# Side-chain substitutions in a minibinder against a putative colanic acid biosynthesis acetyltransferase

A lone tryptophan, set among phenylalanines, leucines and valines with an arginine beside it, distinguished the largely helical site on this putative bacterial colanic acid biosynthesis acetyltransferase.

Target sequence: MDSRSKRDKILRALWQVVRALFFAVLPGPLFKRWRLFVLRCFGAKLGKGCRVEASCIVWWPGNLVMGDYACLAQGVDCYNVAPIVIGDYATISQRAFLCSASHATDSLARPLVFSPISIESHAWVGAEAFVGPGVTVAEGAVLGARAVAIRDLSAWSIHVGNPARAIKQREIRQ

Starting binder, 69 residues in three helices: SKYKKIAKPLAKMFKKMGYKFKDSQIEKIAKAKAKKVKDLSEEELEKAAKLVLKLLKEFVAELAEEAAQ

Co-folded model of the target and the binder:
């Protein structure tokens, strides 16, 4: 076990306490900036204009990348045991669950399995939607409210249901 | 309690930032929020509080530097 692994475990443990007690200290614009500052100090890579609401849960900031003007809305669970990368102008709506880890179903020991999630630029993950391990939500894709993505979603298409399926092209008015 | 030890220095830092909190208010908030942290030890709490105080100082310094530009 190398020293990076030991340091990471210590930092992860400190993050759990900081996240629980000190991340959502006070309301207001000052503490919106505080949240981004703390996330960056723990290793998150955040572009300009990002928003991370006070009630968000980030499992480990060192595994989080957010592009410019990306947003984690209130109550989002960013379960980034594996890396989660969120592109420019991507929006993760209220109480959505980005779930990069699960347990193998083919072993009674239920070992942990995990795979990175990518939410590409301009993608929109709807309120209370679920994104499973290893899923790519392609550029401009929409995952409807309460939909369940267990496979990659196609660019500029709207997906609904469980499992999520494309139902139409996303139309953008200029 | 272990929350009393961290409350005093945090209250002093918040006062410097313009917020008035009593030690007991901070203790009560910390106890309530800590319910989400399994088996939180006094050492872990103290380490986290020390780190947060350092980060708050750096954050305030960053804000002051921006305002001077």
């Amino acid at each position: 076990m190398d020293s990076r692994s030991k340091r990471d475990k210590i930092l992860r443990a400190l993050w759990q306490v900081v996240r629980a007690l000190f991340f959502a200290v006070l309301p207001g614009p000052l503490f919106k900036r505080w949240r981004l500052f703390v996330l960056r100090c723990f290793g998150a890579k955040l572009g300009k204009g990002c928003r991370v609401e006070a009630s968000c849960i980030v499992w480990w900031p060192g595994n989080l990348v957010m592009g410019d003007y990306a947003c984690l809305a209130q109550g989002v669970d960013c379960y980034n045991v594996a890396p989660i990368v969120i592109g420019d102008y991507a929006t993760i709506s209220q109480r959505a669950f980005l779930c990069s880890a699960s347990h193998a179903t083919d072993s009674l020991a239920r070992p942990l399995v995990f795979s990175p999630i990518s939410i590409e630029s301009h993608a929109w993950v709807g309120a209370e939607a679920f994104v499973g391990p290893g899923v790519t939500v392609a550029e401009g894709a929409v995952l409807g409210a309460r939909a369940v993505a267990i496979r990659d979603l196609s660019a500029w298409s709207i997906h609904v249901g469980n499992p999520a399926r494309a139902i139409k092209q996303r139309e953008i008015r200029q | 309690s272990k929350y009393k030890k961290i409350a005093k220095p945090l209250a002093k830092m918040f006062k410097k930032m313009g917020y008035k909190f009593k030690d007991s208010q901070i203790e009560k908030i910390a106890k309530a929020k800590a319910k989400k942290v399994k088996d939180l030890s006094e050492e872990e709490l103290e380490k986290a509080a020390k780190l947060v105080l350092k980060l708050l100082k750096e954050f305030v310094a960053e804000l002051a530097e921006e305002a001077a530009q």

Every structure and every effect on binding described here was predicted by computation, and none was measured.

## Step 1: Y19F and K33Y

The binder's loop residue Y19 lay against target L26, L30 and F31, and its K33, in helix 2, against target L21. With Y19F and K33Y, it was predicted to bind far less avidly than the starting design, which remained the parent sequence. The variant could not be placed reliably, so the lost hydroxyl and the added ring could not be judged separately.

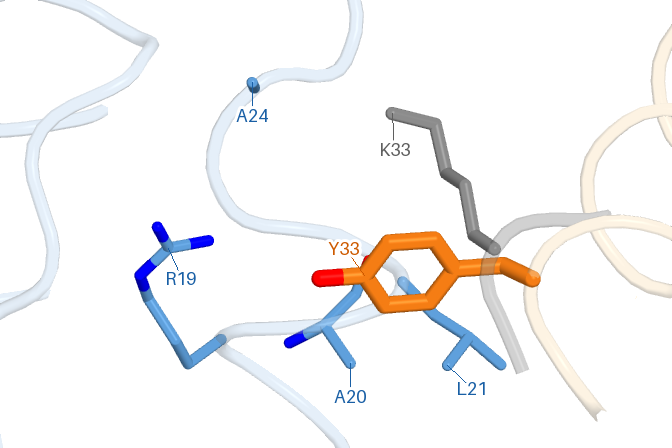
K33Y overlaid on the parent's pose near target R19, A20, L21 and A24, with the old side chain gray, the new one orange and target residues blue. The close-ups each come from a single predicted structure, whose polar contacts are dashed; the text counts only contacts that most of the models share.

## Step 2: I29M

Binder I29, in helix 2, had no consistent contact with the target. With methionine there, predicted binding deteriorated sharply, and the substitution was dropped. M29 only grazed target V25, perhaps a poor return for losing a branched residue that supported the binder's fold.

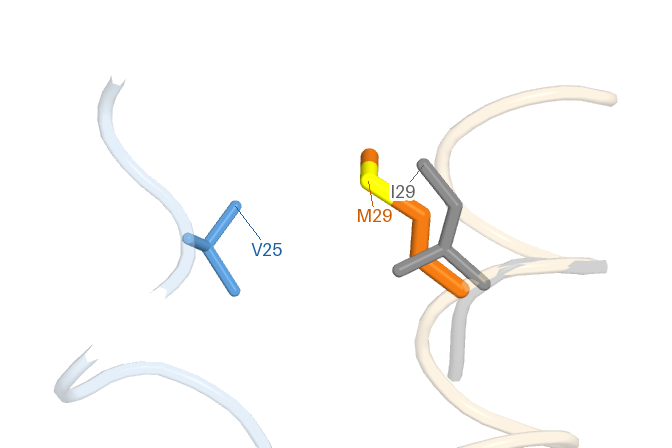
I29M beside target V25.

## Step 3: K33R and L63E

Binder K33 rested on target L21, and L63, in helix 3, on target L30. With K33R and L63E in place, the parent sequence was outperformed in predicted binding, and both were carried forward.

The new arginine kept the packing and hydrogen-bonded to the backbone of target L21 and A24. E63 still touched target L30 while forming a salt bridge with target R33. Both plausibly supplied polar partners around an oily surface, but their contributions were not separated.

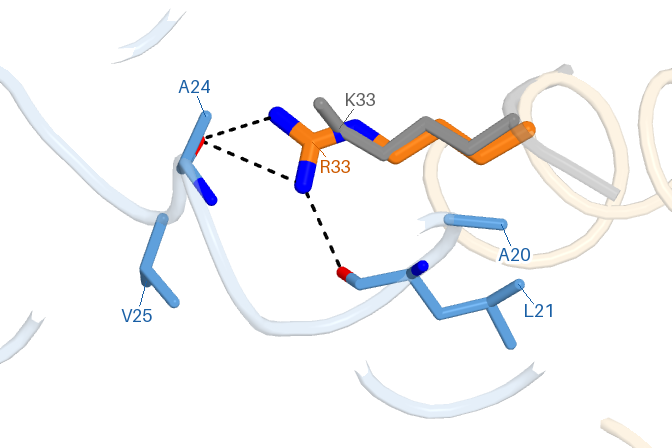
K33R with target A20, L21, A24 and V25.

## Step 4: L56V

Binder L56, in helix 3, sat against target W34. The L56V variant was expected to bind much less avidly than the parent sequence and was set aside. Valine still reached W34, and new packing appeared elsewhere, but binder R33 lost its hydrogen bond to target L21. The shorter side chain may have shifted how this particular parent was seated.

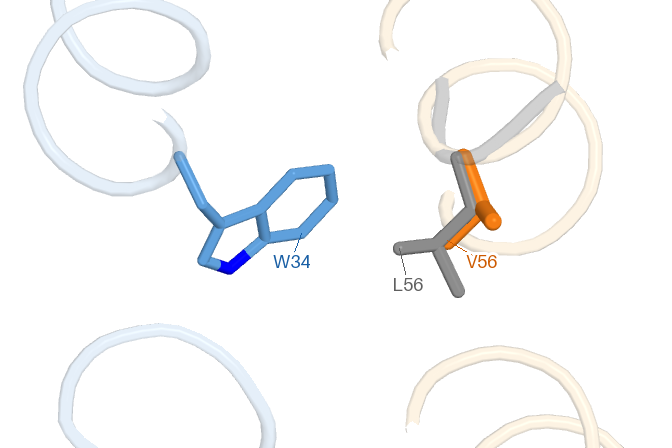
L56V against target W34.

## Step 5: I29M

Binder I29, still without a steady target partner, was replaced in the updated parent sequence. What I29M did was greatly reduce modelled binding, so isoleucine stayed. Methionine now reached target L26, but binder Y19 lost that residue and E63 lost target L30. As before, disturbed packing within the binder was a possible cause.

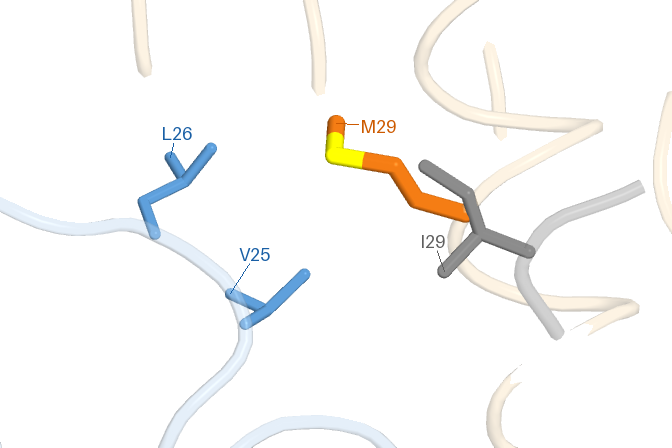
I29M near target V25 and L26.

## Step 6: F59Y

Binder F59, in helix 3, nestled among target L30, R33, W34 and F37. F59Y came out as a far looser binder in the prediction and was rejected. Tyrosine hydrogen-bonded to the backbone of target W34 but left L30, while binder Y19 and F21 both lost target L26. Accommodating the hydroxyl apparently cost more packing than the bond repaid.

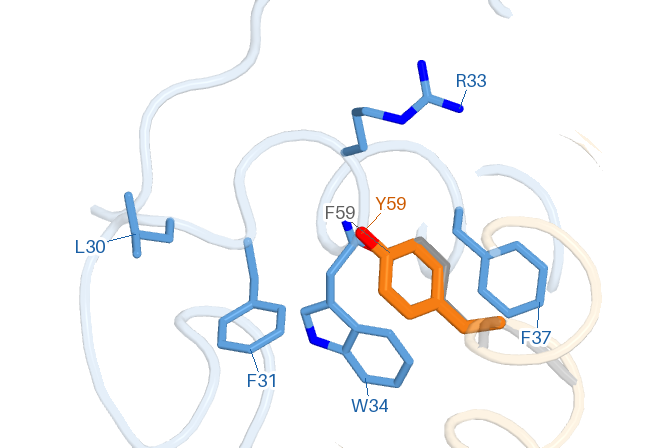
F59Y among target L30, F31, R33, W34 and F37.

## Step 7: F21P and R33K

The binder's loop residue F21 touched target L26, and its R33 bonded to the backbone of target L21 and A24. With F21P and R33K, much weaker binding was predicted, and neither was kept. No dependable arrangement of the complex emerged. Proline may have distorted the loop, though its effect was not isolated.

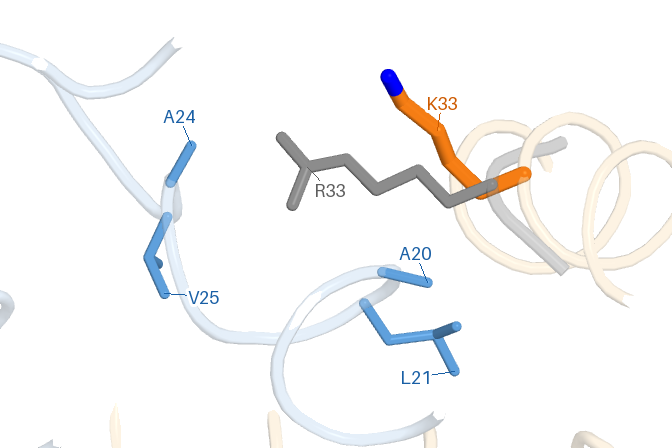
R33K overlaid on the parent's pose near target A20, L21, A24 and V25.

## Step 8: E58G

Binder E58, in helix 3, only brushed target F37. Relative to the parent sequence, computed binding fell steeply with E58G, which was discarded. The marginal contact persisted, but binder L51 traded target F42 for L14, and binder R33 lost its bond to target L21. Glycine's flexibility probably unsettled the helix.

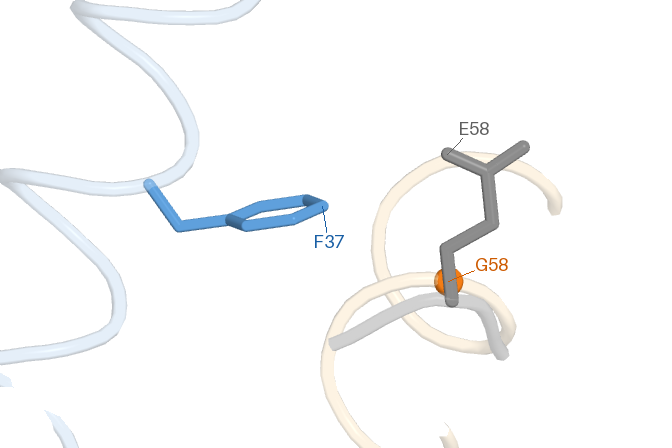
E58G beside target F37.

## Step 9: I6Y, F21L and A30Y

Binder I6, in helix 1, skimmed target F22; F21 leaned on target L26; and A30, in helix 2, just reached target L21. Against this triple substitution, the parent sequence remained by far the better predicted binder.

Y6 made no lasting contact, the new leucine retained target L26, and Y30 spread over target L21, F22 and V25. Binder Y19, however, lost target L26 and F31. The added bulk or the smaller loop residue might have displaced it.

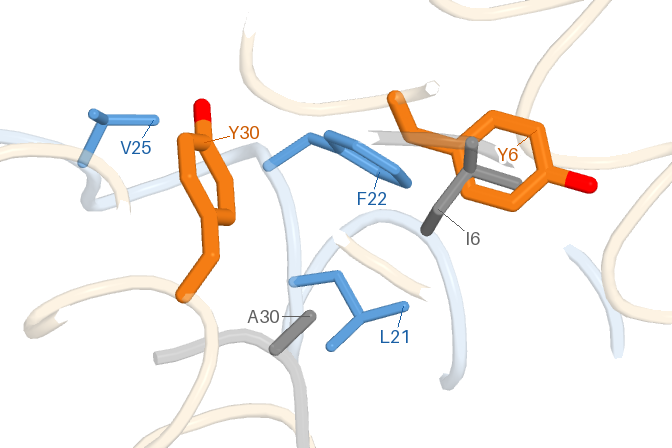
A30Y and I6Y with target L21, F22 and V25.

## Step 10: L45Y, A49F and L55I

In binder helix 3, L45 and A49 lightly touched target L21 and F22 respectively, while L55 met target W34, F37 and C41. The variant with all three substitutions was expected to bind far less avidly and went no further. Y45 settled on target L21, F49 found no steady partner, and I55 kept leucine's contacts. These contacts did not explain the loss.

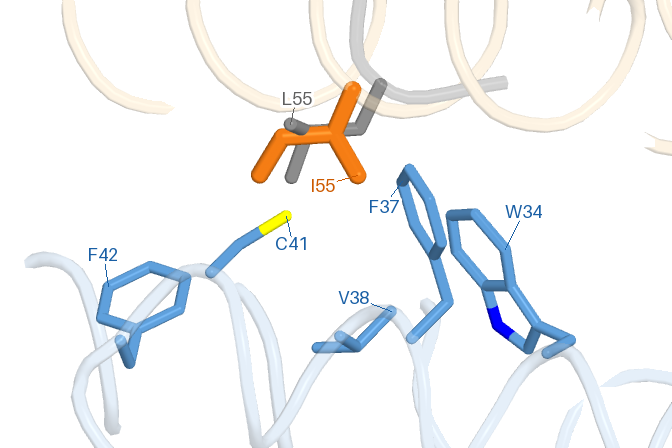
L55I among target W34, F37, V38, C41 and F42.

## Step 11: A30L and R33F

Binder A30 lay at the edge of target L21, while binder R33 bonded to the backbone there and at A24. Together, A30L and R33F cut predicted binding severely, and both were dropped. The binder's position was left uncertain. Phenylalanine cannot donate arginine's side-chain hydrogen bonds, although crowding by leucine was also possible.

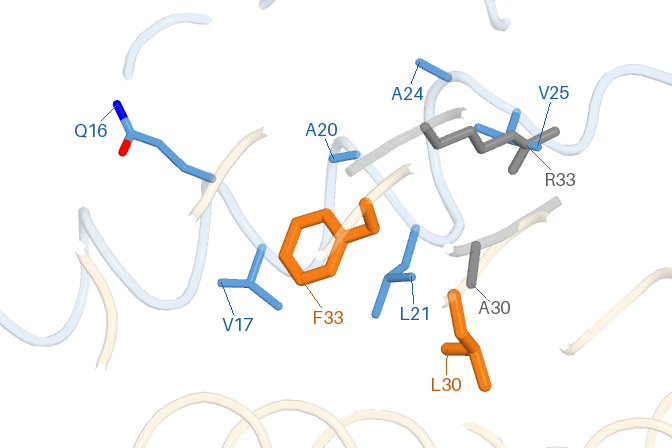
R33F and A30L near target V17, A20, L21, A24 and V25.

## Step 12: P9V

Binder P9, in helix 1, made no sustained target contact. P9V emerged as a tighter predicted binder and became the parent sequence. Valine packed against target F22, while binder I6 gained target L21 and F22, and L10 gained target V25. Removing proline likely regularized the helix and brought its nonpolar face against the site.

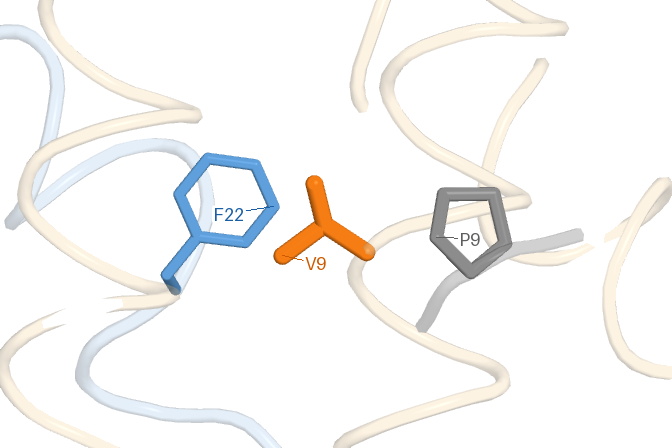
P9V beside target F22, with the old binder overlaid on the new pose.

## Step 13: V9Y and M13R

In binder helix 1, V9 touched target F22, and M13 spanned target F22, V25 and W34. With V9Y and M13R, the binder was expected to hold far less well, so the parent sequence stood. No trustworthy placement was found. A charge amid nonpolar residues or an oversized ring could each have been responsible.

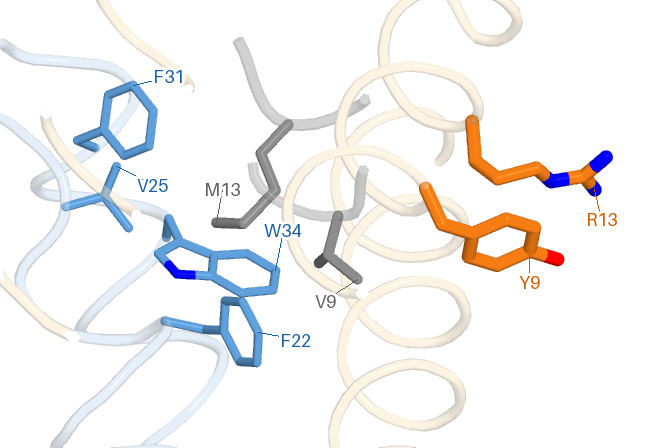
M13R and V9Y overlaid on the parent's pose near target F22, V25, F31 and W34.

## Step 14: R33K, A49L and L56V

Binder R33 bonded to the backbone of target L21, A24 and V25, A49 had no stable contact, and L56 met target W34. Predicted binding improved with R33K, A49L and L56V, and all three entered the parent sequence.

K33 kept only the bond to target L21, L49 reached target F22, and V56 stayed on target W34. Binder M13 also gained target F31. The larger residue at 49 may have complemented the smaller one at 56, which had fared badly alone, but no variant isolated that effect.

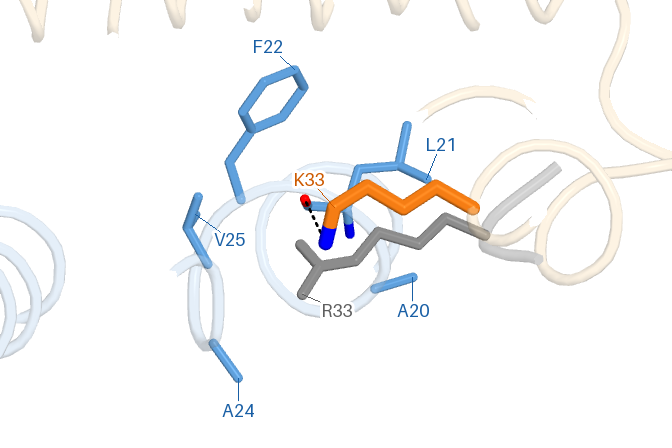
R33K with target A20, L21, F22, A24 and V25.

## Step 15: L40V

The binder's loop residue L40 rested on target V17. L40V roughly matched the parent sequence in predicted binding and was not adopted. Valine preserved the contact, suggesting that leucine's extra reach was unnecessary.

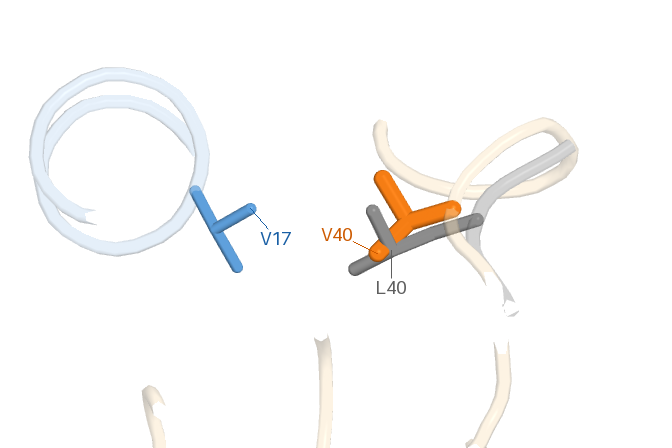
L40V beside target V17.

## Step 16: V56I

Binder V56 lay against target W34. The V56I variant was predicted to bind about as well as the parent sequence, so valine stayed. Isoleucine touched the same ring, and its extra carbon apparently added little.

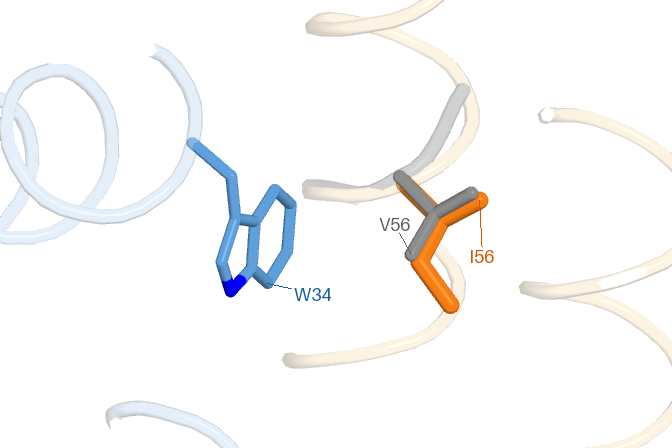
V56I against target W34.

## The design with P9V, A49L, L56V and L63E

The best design came from step 14. It had a confidently modelled interface and far better predicted binding than the start, with position 33 back at its original lysine.

Final sequence: SKYKKIAKVLAKMFKKMGYKFKDSQIEKIAKAKAKKVKDLSEEELEKALKLVLKLVKEFVAEEAEEAAQ

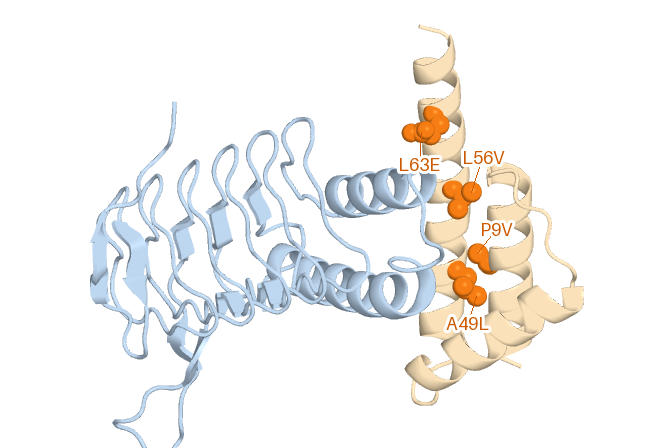
The final complex, with the target pale blue, the binder pale orange and the substituted side chains V9, L49, V56 and E63 as orange spheres.

The predictions favored broad nonpolar coverage of the target's aromatic residues. Binder V9, L10, M13, L49 and V52 covered target F22, while M13, M17, L55, V56 and F59 surrounded target W34. The binder's loop aromatics, Y19 and F21, held target L26. The preferred polar partners were lysine or arginine at binder position 33, bonding to the target backbone, and glutamate at 63, facing target R33. Positions 40 and 56 tolerated small aliphatic changes, although the result at 56 depended on the surrounding sequence.

The predictions disfavored tyrosine at binder position 59, glycine at 58, methionine at 29 and proline at 9. Aromatics at 33, arginine at 13, bulk at 30 and replacement of F21 also looked best avoided, though these were tested only alongside other substitutions.